Designing a minibinder against a phosphate-binding protein from Pseudoteredinibacter

Arginine and lysine make an awkward surface to bind. Their charged tips are comfortable in water, so a partner that covers them has to offer something in return, while their long hydrocarbon stems can also pack against nonpolar groups. That was the problem posed by this site, a mostly helical, basic patch on an ABC-type phosphate transport system substrate-binding protein from Pseudoteredinibacter.

The target sequence: MQKISTKVDPDFPGGFQRWLRLSATSFFLALLCIVSHAASSDHGIAVIANQQVDAASLSPTRLKSIFGMRTTTWKNGQPIRVFVLKDNNPLHVRFTKDVLQTYPYNLRRIWERRVYSGTGLAPTVVNSEGEMLKLIAETDNAIGYIQHHNIDQNVKVLEIR

The starting design, a helical minibinder of 63 residues: SIEEEIAILRRILKALEKEEEALDDAREDPAIKNDPEYQAAYLAVNQAIDDTMKVIINLEEAL

Computed backbone of the complex, before any changes:
Amino acid sequence: MQKISTKVDPDFPGGFQRWLRLSATSFFLALLCIVSHAASSDHGIAVIANQQVDAASLSPTRLKSIFGMRTTTWKNGQPIRVFVLKDNNPLHVRFTKDVLQTYPYNLRRIWERRVYSGTGLAPTVVNSEGEMLKLIAETDNAIGYIQHHNIDQNVKVLEIR
Amino acid sequence: SIEEEIAILRRILKALEKEEEALDDAREDPAIKNDPEYQAAYLAVNQAIDDTMKVIINLEEAL
Repeated sequence: MQKISTKVDPDFPGGFQRWLRLSATSFFLALLCIVSHAASSDHGIAVIANQQVDAASLSPTRLKSIFGMRTTTWKNGQPIRVFVLKDNNPLHVRFTKDVLQTYPYNLRRIWERRVYSGTGLAPTVVNSEGEMLKLIAETDNAIGYIQHHNIDQNVKVLEIR
Repeated sequence: SIEEEIAILRRILKALEKEEEALDDAREDPAIKNDPEYQAAYLAVNQAIDDTMKVIINLEEAL
């Protein structure tokens, strides 16, 4: 008299393991994509400043603070002149996403909030990389960005470290 | 380590930035925008972001 056939088909453990494997594989594939993307940080974008600016490098957070108009002076107390391209400019889109880790819309909202609250100013908008180079070279305390292959000798490149 | 402290502070900064975005969205209501408690909270969050970024910058530059 045998009544143990109800334990012959324990699908419950199999269903649990299958659910775990589906979750784990999805997470692993997503993580693999993230790791591959994060391992490549070459944006082809250079941060440039006027030659007179007494800095060789900026930390990532200082750079984000400068372009968010939260840091308004160089270490020597001189006012920072921030230059940006238009929101829809492809270089601006890449700079904000890849270097500042945000989006053009969010960055503009940051500027608008600071202007509206009286805690900051908006950056100066330029129309082209050529104008960016010219204005950075001519303007004391200026900072901006350009495609790395478009750098010339009239500006200095700041290292991000 | 300093790197671990920076990572924690960056998570805090991200949370503060999300709170600032929510406060910014809420101000579209004139009753909220003009409320003194809202105005104080907005300025406090903005100051907390500034202070958190200053601490992160100081730690990053010490590396």

All structures and binding effects described here were inferred by computation, and none was observed in an experiment.

In the starting model, the binder's first helix formed salt bridges from E17, E20, D24 and D25 to the target's K64, R70, R109 and R113. Its third helix ran from Y42, against target R113, to E61, beside target R62 and K75. Each trial put a mutation into the parent sequence, meaning the best design up to that point, and was judged against it.

Trial 1. The complex between the target and the Y42N variant was predicted to bind more tightly than the starting one. Both the tyrosine and the smaller asparagine packed against target R113. The pose shifted, however, so that binder K33 gained packing and a backbone hydrogen bond with target Y116, while binder D24 stopped packing on R113. Removing the bulky ring may have let the binder settle more comfortably. Y42N was carried forward into the parent sequence.

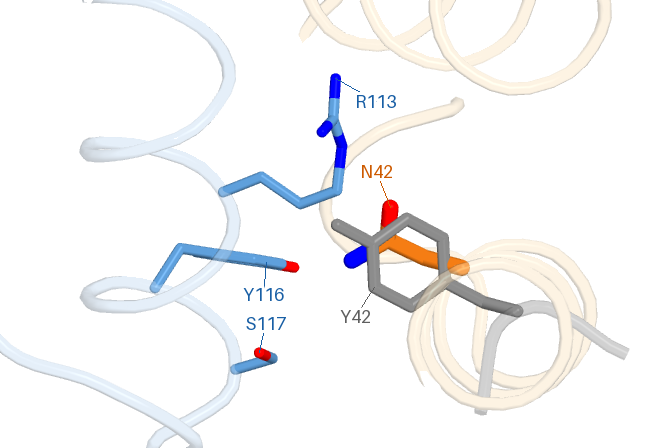
Y42N with target R113, Y116 and S117, showing the old side chain in gray, the new one in orange and target residues in blue. Each close-up shows one of several predicted models, with close polar atoms joined by dashes; some don't hold up in repeat predictions, and the text doesn't count them.

Trial 2. The A31G variant kept about the same predicted affinity. Neither residue at this position in the second helix made steady contact with the target, and elsewhere binder K33 stopped packing on target Y116. Glycine usually makes a helix more flexible, but any such cost did not show here. The parent sequence stayed as it was.

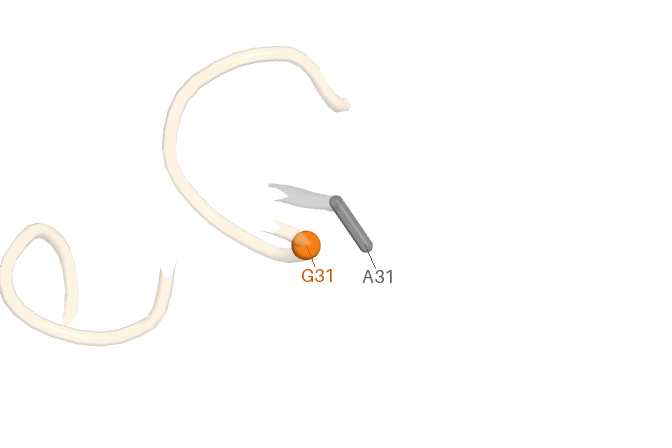
A31G, with no target residue close enough to be drawn.

Trial 3. With D24N, modelled binding got worse. In the first helix, the aspartate had formed salt bridges with target R109 and R113. The neutral amide still packed on R109 and hydrogen-bonded to target N106 and R113, but could not pair charges. The pose moved, and binder D25 also lost its salt bridge to R109. Between two arginines, hydrogen bonds were apparently a poor substitute for a negative charge, and the mutation was dropped.

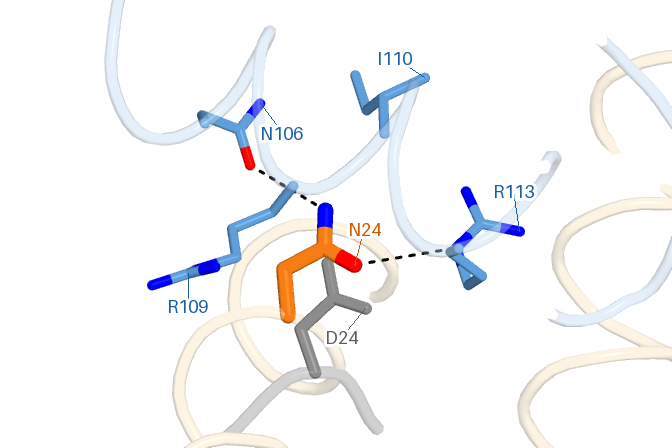
D24N with target N106, R109, I110 and R113.

Trial 4. The E61S variant formed a complex predicted to be far weaker than the parent's. Near the end of the third helix, the glutamate had bridged target R62 and K75. Serine, short and uncharged, held no steady contact, and the neighbouring binder E60 stopped packing on target S59. Losing both salt bridges was the likely cause, and E61 was retained.

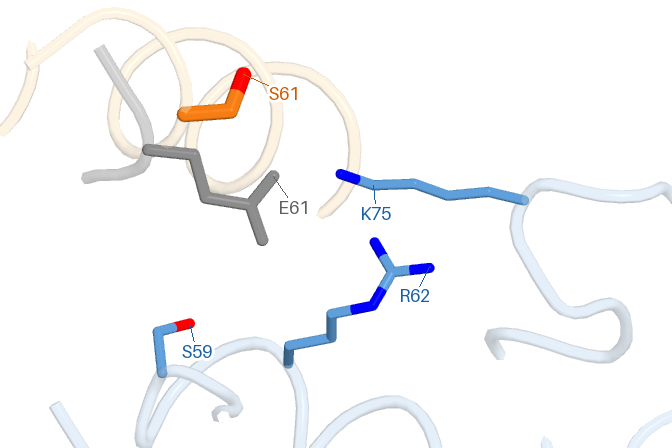
E61S with target S59, R62 and K75.

Trial 5. The N46G variant held its predicted affinity roughly level. In the parent sequence, this third-helix asparagine packed on target R113 and hydrogen-bonded to target S117, whereas glycine only grazed target R70. That such contacts could vanish at no clear cost suggested that the amide contributed little on balance. The parent sequence was unchanged.

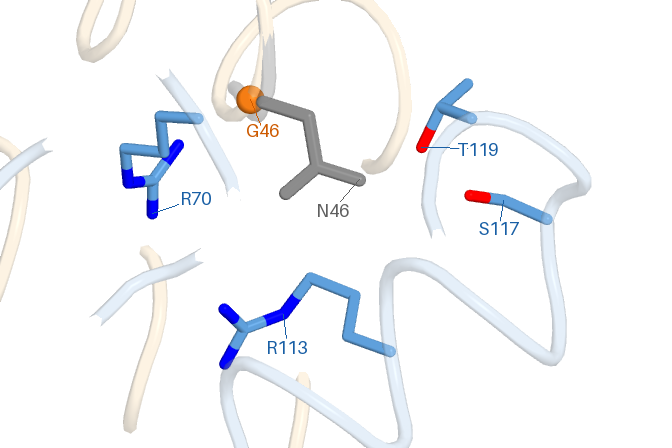
N46G with target R70, R113, S117 and T119.

Trial 6. For I56L, computed binding stayed about where it was. Isoleucine and leucine both packed on target T61 from the third helix, so this contact seemed indifferent to where the side chain branched. Binder R27 and K33 lost contacts with target Y116, and binder D50 stopped packing on target R70, without evident penalty. The leucine was not adopted.

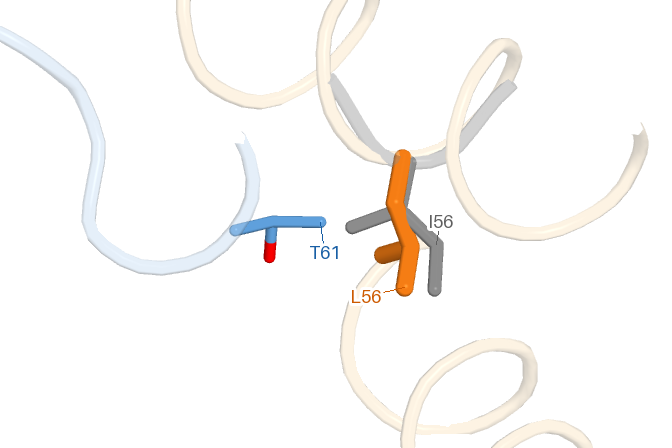
I56L with target T61.

Trial 7. The E21I complex was predicted to be about as tight as the parent's. The first-helix glutamate had only brushed target N106 and R109, so it had no salt bridge to lose. Isoleucine packed on N106, while the pose shifted and shed the same Y116 and R70 contacts as in the previous trial. An acid at the fringe of the site was evidently replaceable, but with no gain, E21 stayed.

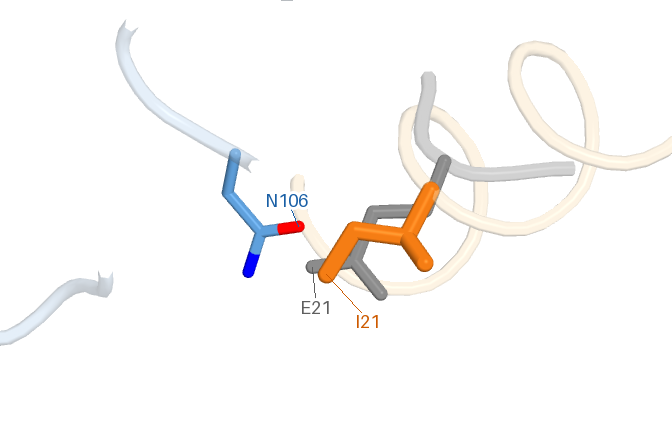
E21I with target N106.

Trial 8. The I57M variant lost predicted affinity. In the third helix, isoleucine had packed on target T61 and R62, and methionine kept both contacts while also reaching target S65. Only the packing of binder R27 on target Y116 disappeared, a loss tolerated in other trials, so the contacts did not explain the result. Perhaps a flexible side chain cost more to hold in place than a compact, branched one. The mutation was discarded.

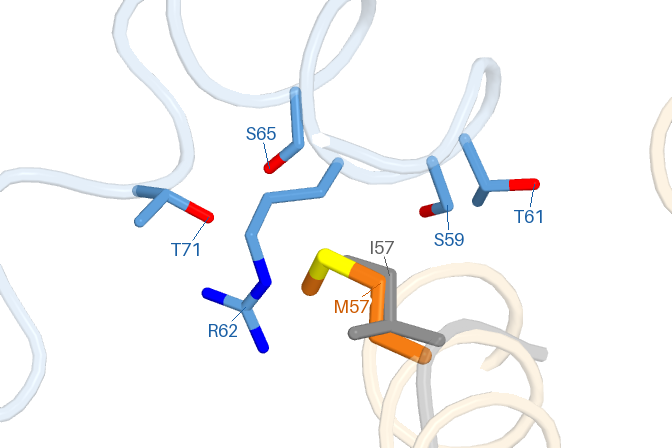
I57M with target T61, R62 and S65 among the surrounding residues.

Trial 9. When it came to E60D, predicted binding got far worse. The glutamate, late in the third helix, had hydrogen-bonded to target S59 and T61 and packed on S59. Aspartate carried the same charge on a chain one carbon shorter and scarcely reached either residue. A new hydrogen bond from binder N46 to target R113 did not compensate. Reach appeared to be essential here, and the glutamate was kept.

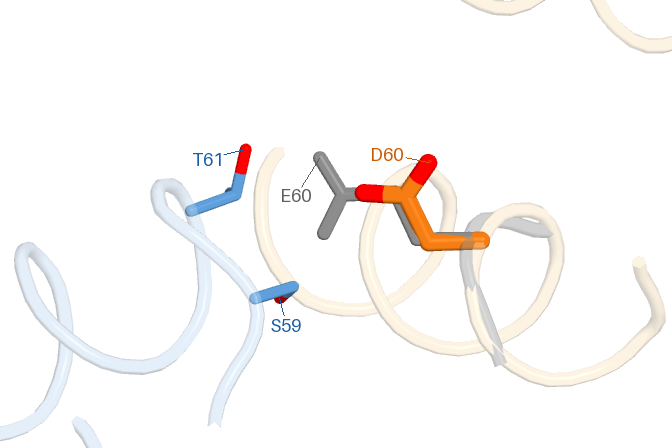
E60D with target S59 and T61, with the old binder laid onto the new pose.

Trial 10. The complex with the N46Q variant was modelled as weaker than the parent's. Glutamine preserved the asparagine's contacts with target R113 and S117 and added a hydrogen bond to target T119. But the pose shifted, and packing was lost between binder N42 and R113 and between binder D50 and target R70. The longer amide may have gained its extra bond at its neighbours' expense, and it was not kept.

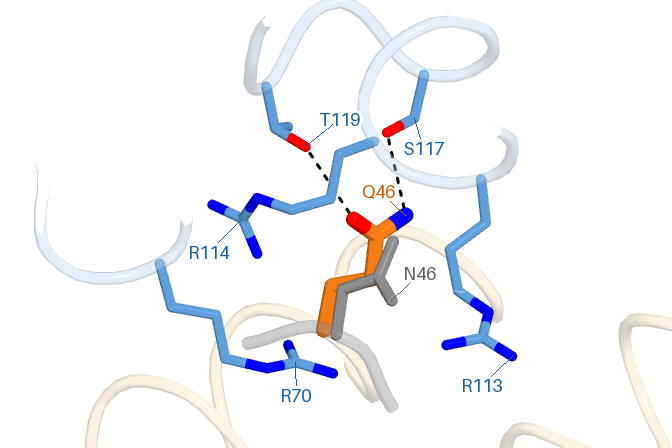
N46Q with target R70, R113, R114, S117 and T119.

Trial 11. The E61L variant suffered a large loss of predicted affinity. Leucine made only glancing contact with target K75, where glutamate had formed salt bridges to both K75 and R62. Binder M53 also stopped packing on target T61, and contacts with target Y116 were lost. Hydrophobic bulk served no better than serine had, pointing to the missing charge. E61 again remained.

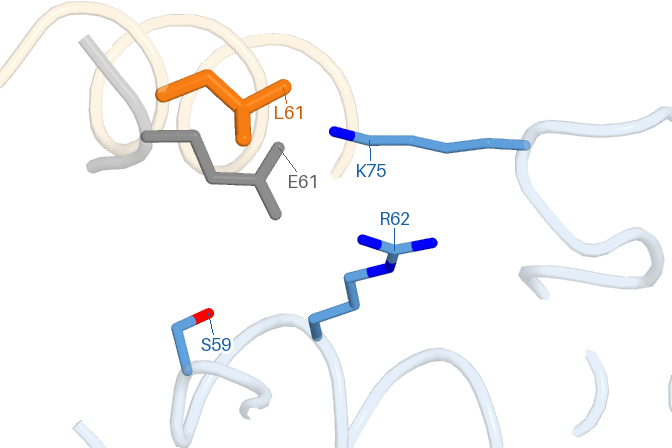
E61L with target S59, R62 and K75.

Trial 12. With N46A, computed binding weakened. Like glycine, alanine gave up the contacts with target R113 and S117 and hardly touched target R70. This time the pose shifted: binder M53 gained packing on R70, but binder N42 and D50 lost the same packing as with glutamine. Since glycine had been tolerated, that rearrangement was a more plausible cause than the missing amide. The parent sequence stood.

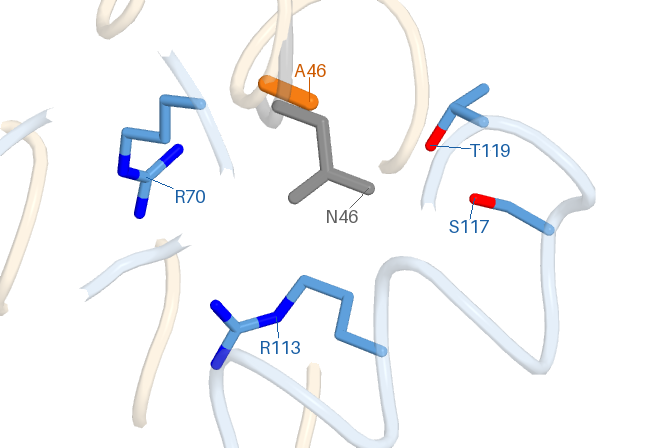
N46A with target R70, R113, S117 and T119.

Trial 13. The E60Y complex was predicted to be far weaker than the parent's. The variant could not be placed on the target with confidence, so its contacts were unknown. A large aromatic ring probably could not reproduce the glutamate's hydrogen bonds to target S59 and T61. The mutation was set aside.

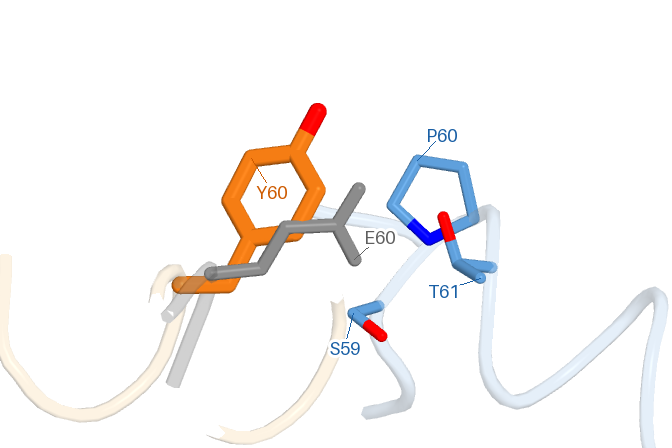
E60Y with target S59, P60 and T61, with the variant laid onto the earlier design's pose.

Trial 14. The I57E variant lost much of its predicted affinity. Glutamate packed on target T61 and R62 as isoleucine had, and added a salt bridge to R62 and a hydrogen bond to target S65. Meanwhile, binder E61 lost its own bridge to R62. The two acids may have competed for one arginine, and partly burying a charge could have added to the cost. I57 was retained.

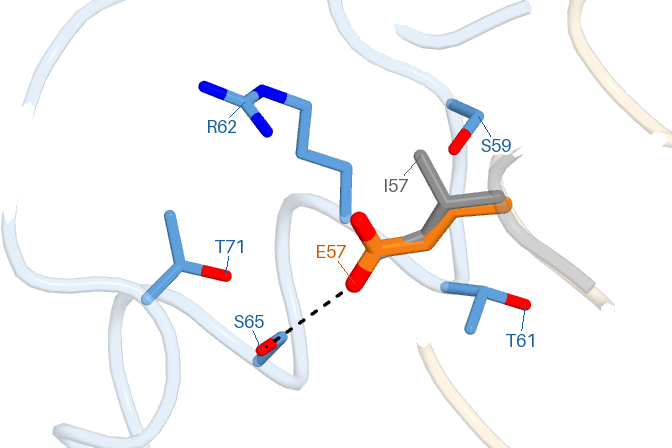
I57E with target T61, R62 and S65 among the surrounding residues.

Trial 15. For N46D, predicted binding got far better. In place of the asparagine's packing on target R113 and hydrogen bond to target S117, aspartate formed salt bridges with target R70, R113 and R114, plus a backbone hydrogen bond with R70. Binder E20, E21 and E60 gained contacts with target I110, Y103 and T61, respectively, while contacts with target Y116 and the packing of binder D50 on R70 were lost. Because the two side chains are nearly the same size, the likely explanation was a negative charge placed within an arginine cluster. N46D joined Y42N in the parent sequence.

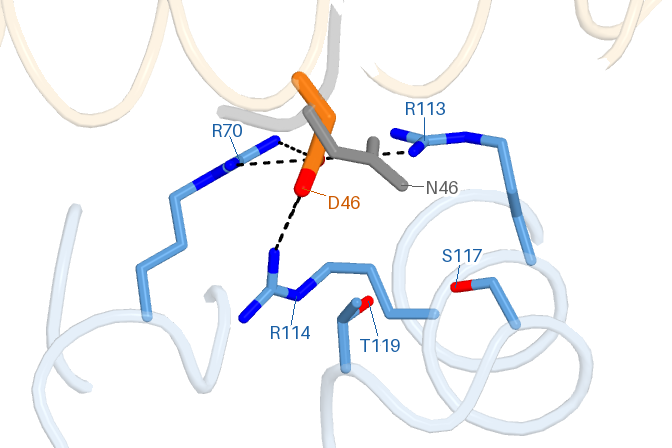
N46D with target R70, R113, R114, S117 and T119.

Trial 16. The complex with the E61V variant was predicted to bind far less tightly than the new parent's. Valine made no steady contact, forfeiting the salt bridges to target R62 and K75. Binder E60 also lost its packing on target S59 and T61 and its hydrogen bond to the T61 backbone. As with serine and leucine, removing the acid seemed to loosen this end of the interface, and the mutation was dropped.

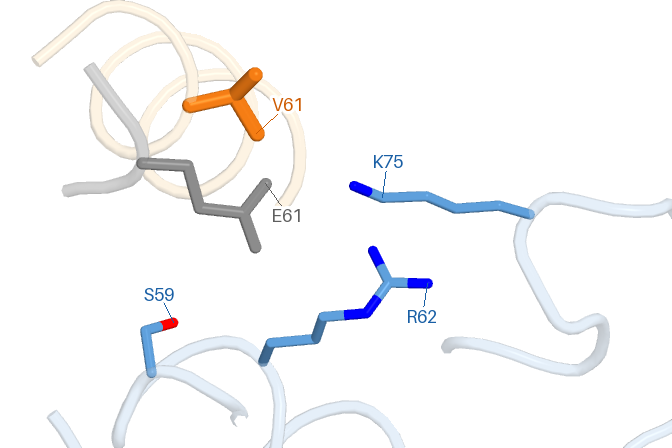
E61V with target S59, R62 and K75.

The best design overall carried Y42N/N46D. It was predicted to bind far better than the starting design, with a confidently modelled interface.

The final sequence: SIEEEIAILRRILKALEKEEEALDDAREDPAIKNDPEYQAANLAVDQAIDDTMKVIINLEEAL

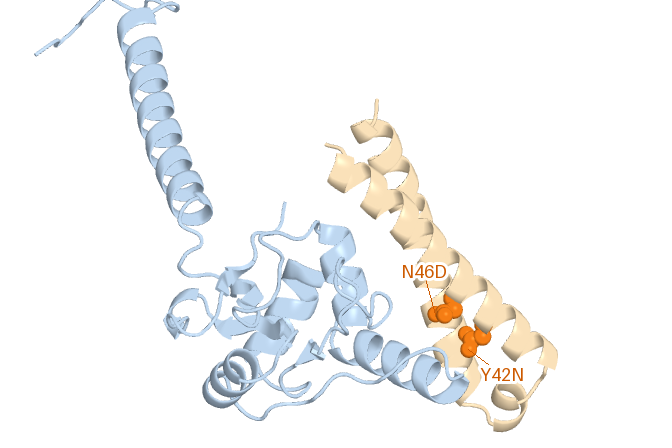
The whole final complex, with the target in pale blue, the binder in pale orange and the side chains that differ from the start as orange spheres.

For this target, the predictions favored acids in specific places on the binder: aspartate at 46 among target R70, R113 and R114, aspartate at 24 near R109 and R113, and glutamate at 61 between R62 and K75. Binder position 60 favored glutamate, long enough to hydrogen-bond to target S59 and T61. Between these polar anchors, the models preferred isoleucine at 57 and asparagine over tyrosine at 42. Binder E17, E20, D25, E28 and D50 supplied further salt bridges, and I49 and M53 supplied packing, though none was tested by mutation. Positions 21, 31 and 56 tolerated the substitutions tried.

The predictions argued against neutralizing the anchoring acids, shortening or enlarging residue 60, and putting an acid at 57, where it could compete with E61. Extra contacts alone were a poor guide, since I57M, I57E and N46Q each added some and still lost predicted affinity.